# Fitting a helical minibinder to a RelE/StbE family toxin

How can a binder grip a surface where oily and charged side chains lie side by side? Burying hydrocarbon pays, but stripping water from a charge is costly unless a partner replaces it. That was the problem at this site, a helical face and neighboring strands on a RelE/StbE family addiction module toxin from Bacilli.

The target: MNEYRIEVSESAQNDLREIVRYIQTDLTSPGTAEHFLDGIEKMLEQLAFMPQKFQYVRDDYLASKEYRYTRYKSYLIFYTVDDNHHFVYIHRILNSSRQWEYLI

The starting binder, 85 residues long: MSKTLEEYLKRLEELQEEGERYIRENPKNPDKPFDWFIKRLEKLKKEAIKALKKEPNWEEEIQEFKNEAKIVALYVKLAYLDVKQ

In silico complex, binder last:
Amino acid sequence: MNEYRIEVSESAQNDLREIVRYIQTDLTSPGTAEHFLDGIEKMLEQLAFMPQKFQYVRDDYLASKEYRYTRYKSYLIFYTVDDNHHFVYIHRILNSSRQWEYLI
Amino acid sequence: MSKTLEEYLKRLEELQEEGERYIRENPKNPDKPFDWFIKRLEKLKKEAIKALKKEPNWEEEIQEFKNEAKIVALYVKLAYLDVKQ
Repeated sequence: MNEYRIEVSESAQNDLREIVRYIQTDLTSPGTAEHFLDGIEKMLEQLAFMPQKFQYVRDDYLASKEYRYTRYKSYLIFYTVDDNHHFVYIHRILNSSRQWEYLI
Repeated sequence: MSKTLEEYLKRLEELQEEGERYIRENPKNPDKPFDWFIKRLEKLKKEAIKALKKEPNWEEEIQEFKNEAKIVALYVKLAYLDVKQ
């Protein structure tokens, strides 16, 4: 089995930059944003090898659309898998406390 | 944000676009374009850190640049892996 390609939506790219800005400016730990980005990279590499490893979202409608998620710290990475074309599409990266059902 | 940081963030964006384009233009041998990108990124990081150390908020601005550089590297790596397949 070849590994999956990872495609990151424009929305998820913006999500990532917003999270990094928040960590850098509102939290006081220098280097915490760097560790967060290292964790995100490792999660994306896991998705390239085994994208079906993580569960469907717990919203009935989104699960019926085969949205999956994985967690890194307080953040959820929402994605779908296209098995026919062998790619993983990253839709959003959002804090678990948000009403993400309406943002995806 | 300082004018210095704005300039270096713009140069990161330009390097990302150039790196992704160079990789896509060389689908049979993307390793050399990717190596070129990594070398340019490391040179830009060293240059940016030296310049930003002169700013009043240098610790925060250096970290902001490093974070963006890491995001840029992630995206160019994804483009490289896509082409190499």

Every structure and binding outcome here came from prediction, and none was measured. The binder met the target mainly through its third helix. Each step was made on the current lead, the best design up to that point, and compared with it.

## The middle of the third helix

The first step put asparagine in place of the binder's Leu78, which had rested against the target's Ile6. Computed binding went down, and the mutation was dropped. The variant could not be placed reliably on the target, so its contacts were unknown, but a polar amide was probably a poor substitute for leucine beside a hydrocarbon side chain.

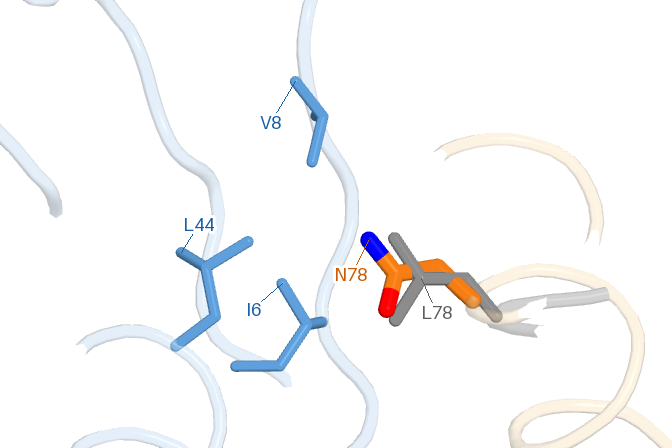
Asparagine in place of Leu78 near the target's Ile6, Val8 and Leu44, with the old side chain gray, the new one orange and target residues blue. Dashes in these pictures mark polar contacts in a single prediction; only those that persist from model to model count as bonds in the text.

Next came lysine in place of Leu74, a binder residue lying against the target's Glu41. This was predicted to weaken binding, and leucine stayed. No trustworthy arrangement of the complex emerged. A positive charge near a glutamate sounds attractive, but leucine may have been covering the nonpolar part of that side chain, in a spot too sheltered for a charge.

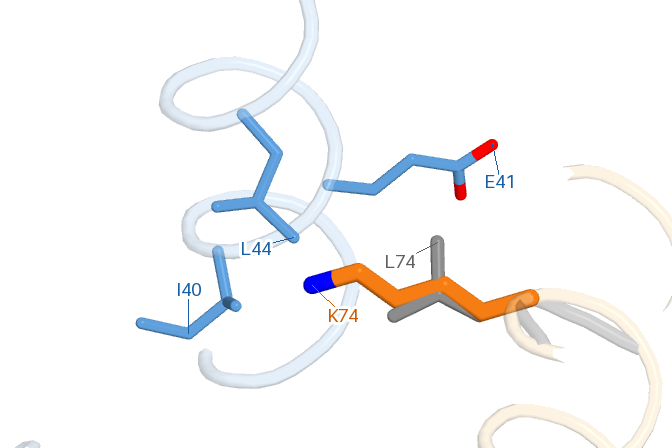
Lysine in place of Leu74, laid onto the earlier design's pose, with the target's Ile40, Glu41 and Leu44.

The third step combined glutamine in place of Glu68 with tryptophan in place of Ile71. The glutamate had formed a salt bridge with the target's Arg17, and the isoleucine had touched Arg17 and Leu37. Computed binding fell, and neither mutation was kept. The binding geometry became uncertain. The lost charge, the bulky ring or both could have been responsible.

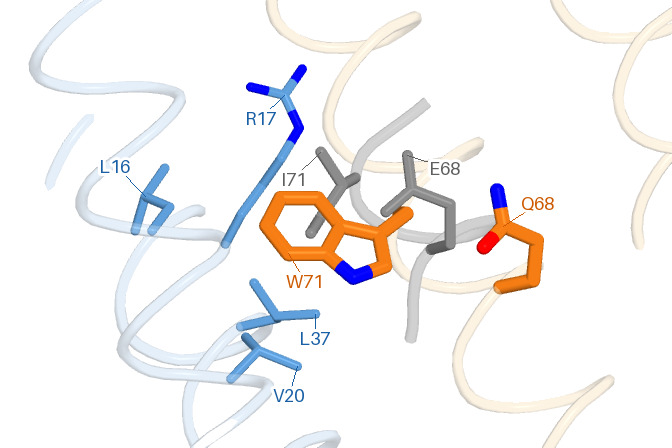
Tryptophan in place of Ile71 and glutamine in place of Glu68, with the target's Leu16, Arg17, Val20 and Leu37.

Then aspartate went in place of Glu68, the binder's salt-bridge partner for Arg17. Predicted binding was essentially unchanged, so the starting design remained the current lead. The shorter acid only grazed Arg17, which suggested that a close ion pair was not essential here.

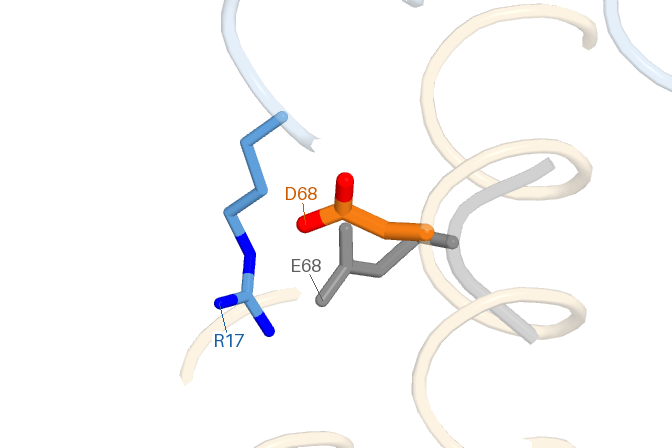
Aspartate in place of Glu68, beside the target's Arg17.

## Along the helix, from the target's strand to Gln24

The fifth step paired alanine in place of Glu64 with asparagine in place of Asp82. Glu64 had only brushed the target's Gln24, while Asp82 had leaned on its Arg5 and formed a salt bridge with it. Computed binding went up sharply, and the double mutant became the current lead.

Ala64 still made only slight contact with Gln24. Asn82 stayed against Arg5, giving up the salt bridge but gaining a hydrogen bond to the backbone of the target's Ile6. An amide can both donate and accept hydrogen bonds, which may suit an exposed strand edge. Alanine also favors helices, however, and the gain could not be assigned to either mutation alone.

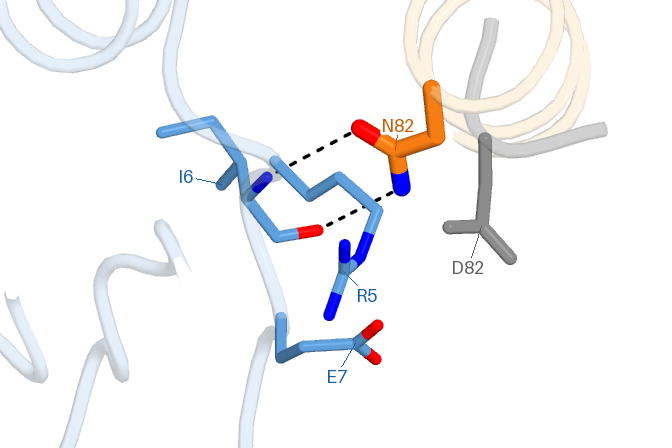
Asparagine in place of Asp82, with the target's Arg5, Ile6 and Glu7.

Glutamine in place of Leu74 was then tried together with tyrosine in place of Leu81. These leucines had, respectively, lain against the target's Glu41 and skimmed its Glu45. The pair was predicted to weaken binding greatly and was discarded. Gln74 touched the target's Leu37 and hydrogen-bonded to its backbone, Tyr81 found no lasting partner, and the binder's Lys77 lost its salt bridge to Glu45. A preference for hydrocarbon at 74 would fit both this and the lysine result, though the tyrosine may have shared the blame.

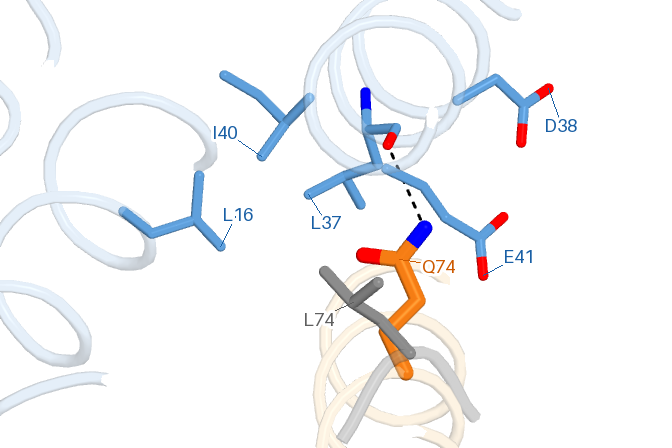
Glutamine in place of Leu74, with the target's Leu16, Leu37, Asp38, Ile40 and Glu41.

The seventh step placed glutamine in place of Asn67, which had nestled against the target's Val20 and hydrogen-bonded to its Gln24. Computed binding dropped steeply, and asparagine was retained. The prediction no longer settled on a convincing complex. Since both side chains end in an amide, length was the likely issue: an extra methylene may have pushed that group out of position.

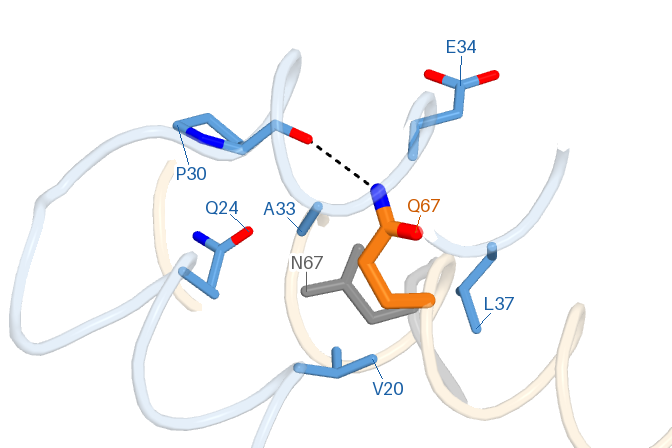
Glutamine in place of Asn67, among the target's Val20, Gln24, Pro30, Ala33, Glu34 and Leu37.

## The second helix and the long face of the third

On the binder's second helix, aspartate went in place of Lys39, which had no persistent contact with the target. Computed binding held about level, and the current lead stood. Asp39 was just as uninvolved, presumably why even a charge reversal mattered so little.

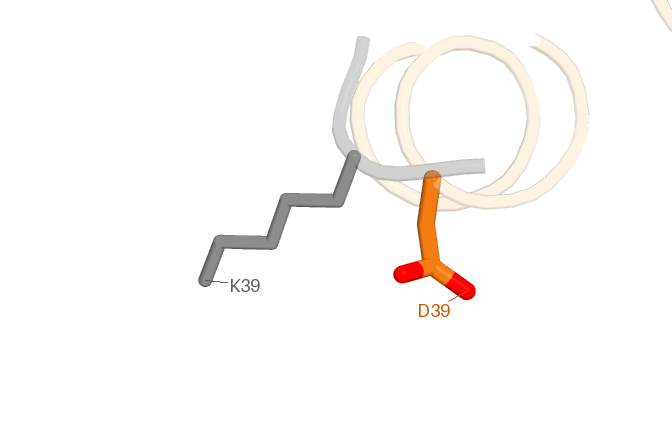
Aspartate in place of Lys39, with no target residue close enough to be drawn.

Back on the third helix, the ninth step tried tyrosine in place of Ala64, at the fringe of the target's Gln24. Computed binding went down, so alanine stayed.

The ring settled against Gln24, and the contacts around it shifted. The binder's Asn67 left the target's Val20, pressed against Gln24 and hydrogen-bonded to the backbone of Pro30, while its Glu68 gained a salt bridge to the target's Arg21. Meanwhile the binder's Glu60 lost a backbone hydrogen bond to Gln24, and its Gln63 lost touch with the same residue. The bulky ring seemed to have displaced a better arrangement than the one it created.

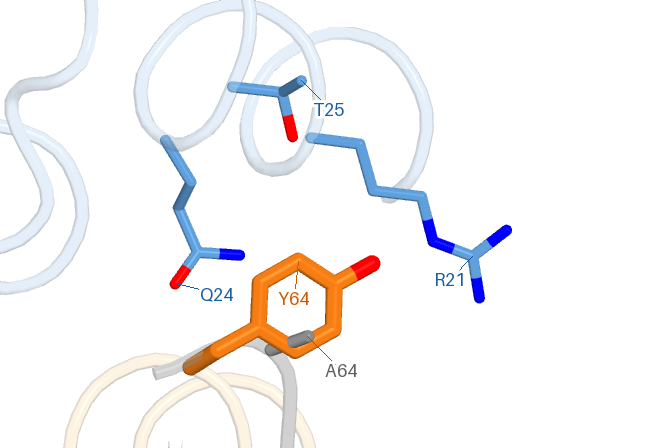
Tyrosine in place of Ala64, with the target's Arg21, Gln24 and Thr25.

Aspartate in place of Ile71 came next. In the current lead, this isoleucine fitted against the target's Arg17, Val20 and Leu37. The mutation was predicted to weaken binding severely and was set aside. It left no dependable picture of the complex. Even with an arginine nearby, burying a carboxylate between valine and leucine was probably too costly.

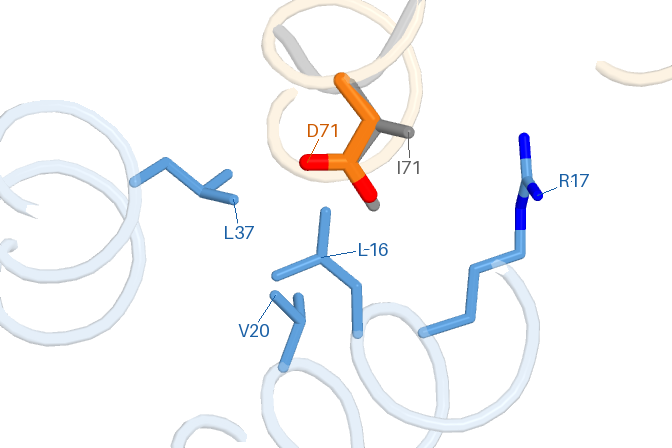
Aspartate in place of Ile71, laid onto the earlier design's pose, with the target's Leu16, Arg17, Val20 and Leu37.

## The charged borders

The eleventh step put lysine in place of Leu81, which had made only glancing contact with the target's Glu45. Computed binding went up, and this variant became the current lead. Lys81 formed a salt bridge with Glu45, taking over from the binder's Lys77. Farther away, Gln16 on the binder's first helix gained a hydrogen bond to the target's Arg17. A long, positive side chain probably suited this acidic border, where it could pair up while remaining partly in water.

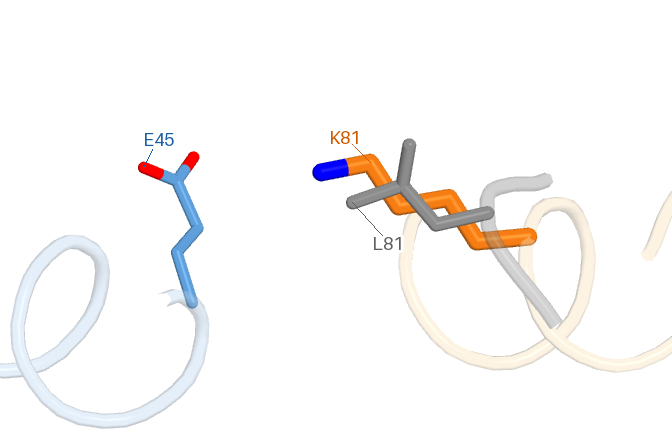
Lysine in place of Leu81, beside the target's Glu45.

Aspartate in place of Glu68 was then tested in this new background, where the glutamate both lay along the target's Arg17 and formed a salt bridge with it. Predicted binding hardly moved, and glutamate was kept. This time Asp68 held the salt bridge, though without the packing. The position appeared to tolerate either acid.

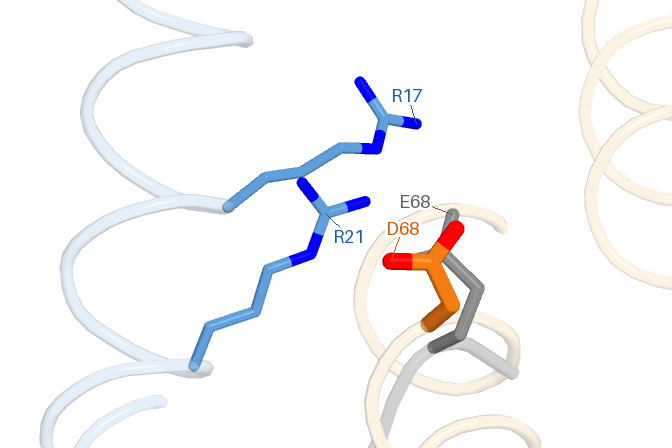
Aspartate in place of Glu68, with the target's Arg17 and Arg21.

## Facing the target's strand

The thirteenth step introduced proline in place of Asn82, the binder residue touching Arg5 and hydrogen-bonding to the backbone of Ile6. Computed binding plunged, and the current lead was unchanged. Pro82 had no stable contact with the target, and the binder's Gln16 lost its hydrogen bond to Arg17. Proline lacks a hydrogen-bonding side chain and disrupts helices, so it may have both removed an anchor and distorted the helix end.

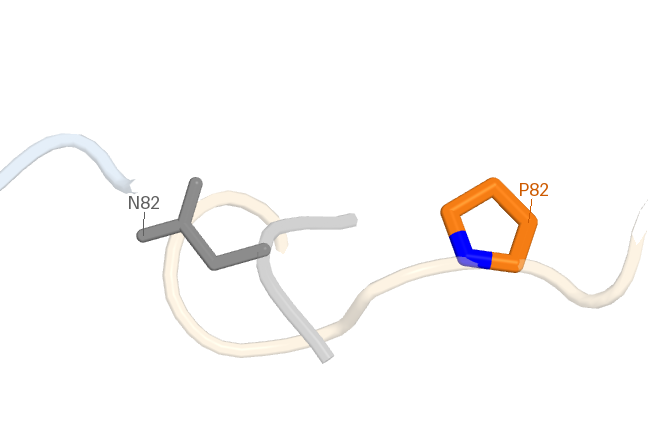
Proline in place of Asn82, with the old binder laid onto the new pose and no target residue close enough to be drawn.

Valine in place of Asn82 followed, altering the same link to the target's Arg5 and Ile6. It was predicted to weaken binding, and asparagine stayed. Val82 still touched Arg5 but could not make the hydrogen bond to Ile6. This supported a real role for the amide, although valine's modest helix propensity may also have counted.

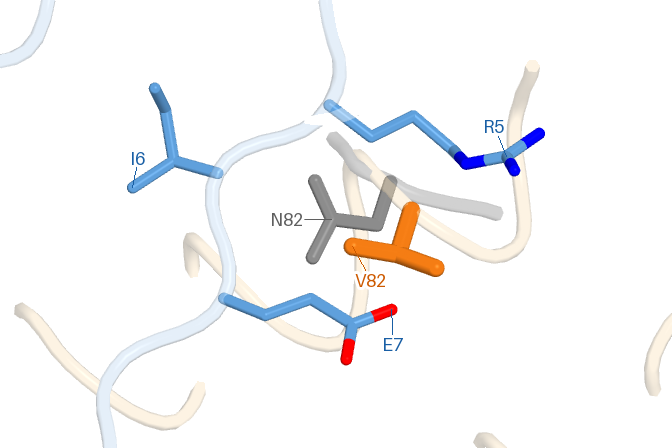
Valine in place of Asn82, with the target's Arg5, Ile6 and Glu7.

Then came alanine in place of Leu78, the binder's nonpolar partner for the target's Ile6. Computed binding fell a long way, and the mutation was not carried forward. Ala78 made no sustained contact with the target. Taken with the asparagine result, this implied that the position needed both nonpolar character and enough reach.

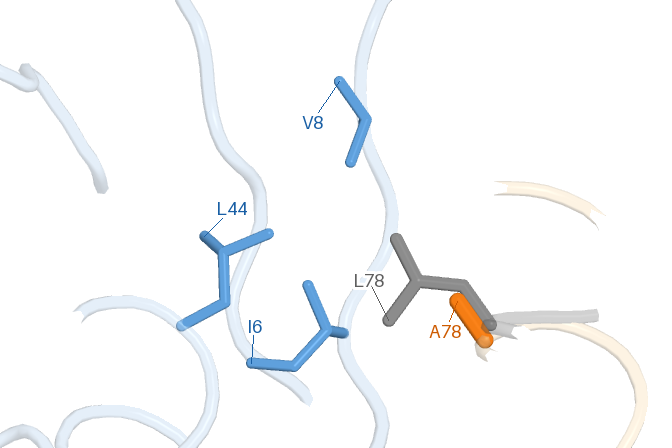
Alanine in place of Leu78, with the target's Ile6, Val8 and Leu44.

The sixteenth step put phenylalanine in place of Tyr75, whose ring had sat against the target's Val8 and Gln13. This was predicted to strengthen binding substantially, and it was kept. Phe75 preserved those contacts and also reached the target's Leu16. Removing the hydroxyl probably let the ring settle into a nonpolar hollow without the cost of burying a polar group.

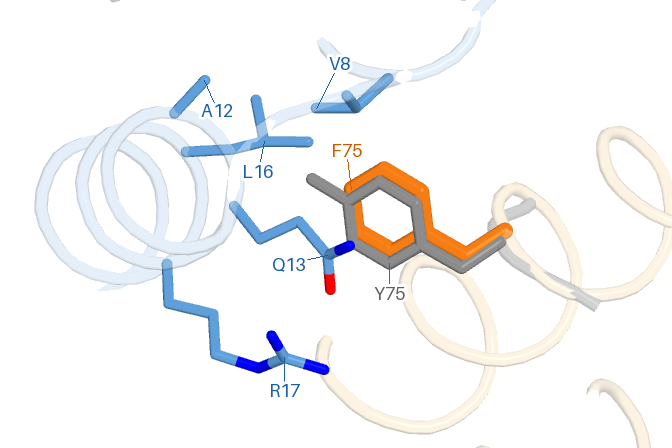
Phenylalanine in place of Tyr75, with the target's Val8, Ala12, Gln13, Leu16 and Arg17.

## What this target wants from a binder

That variant was the best overall, carrying Ala64, Phe75, Lys81 and Asn82. Its computed binding was far above that of the starting design, and its interface was predicted with confidence.

The final binder: MSKTLEEYLKRLEELQEEGERYIRENPKNPDKPFDWFIKRLEKLKKEAIKALKKEPNWEEEIQAFKNEAKIVALFVKLAYKNVKQ

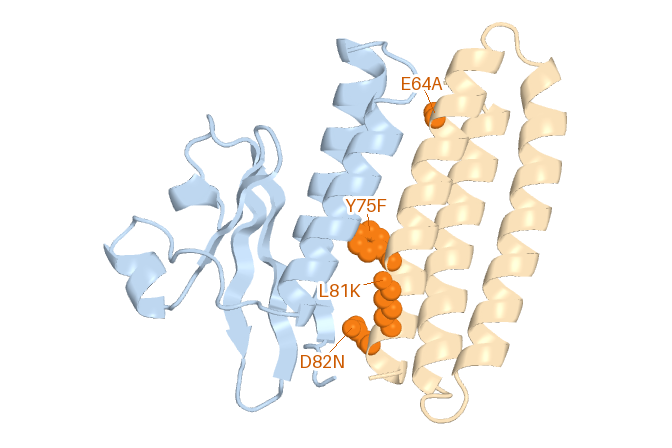
The whole final complex, with the target pale blue, the binder pale orange and the side chains that differ from the start as orange spheres.

The predictions favored a nonpolar stripe along the binder's third helix: Ile71 against the target's Val20 and Leu37, Leu74 against Glu41, Phe75 against Val8, Gln13 and Leu16, and Leu78 against Ile6. Short amides flanked it, with Asn67 bonding to the target's Gln24 and Asn82 to the backbone of its Ile6.

Charge was favored along the borders. Lys81 paired with the target's Glu45, and position 68 accepted either acid near Arg17. The binder's Lys70 and Lys77 paired with Asp38 and Glu41, though neither lysine was varied.

The predictions argued against polar or charged groups within the stripe, even near an opposite charge. They also disfavored shrinking position 78, lengthening 67, placing a bulky ring at 64, or exchanging the amide at 82 for valine or proline.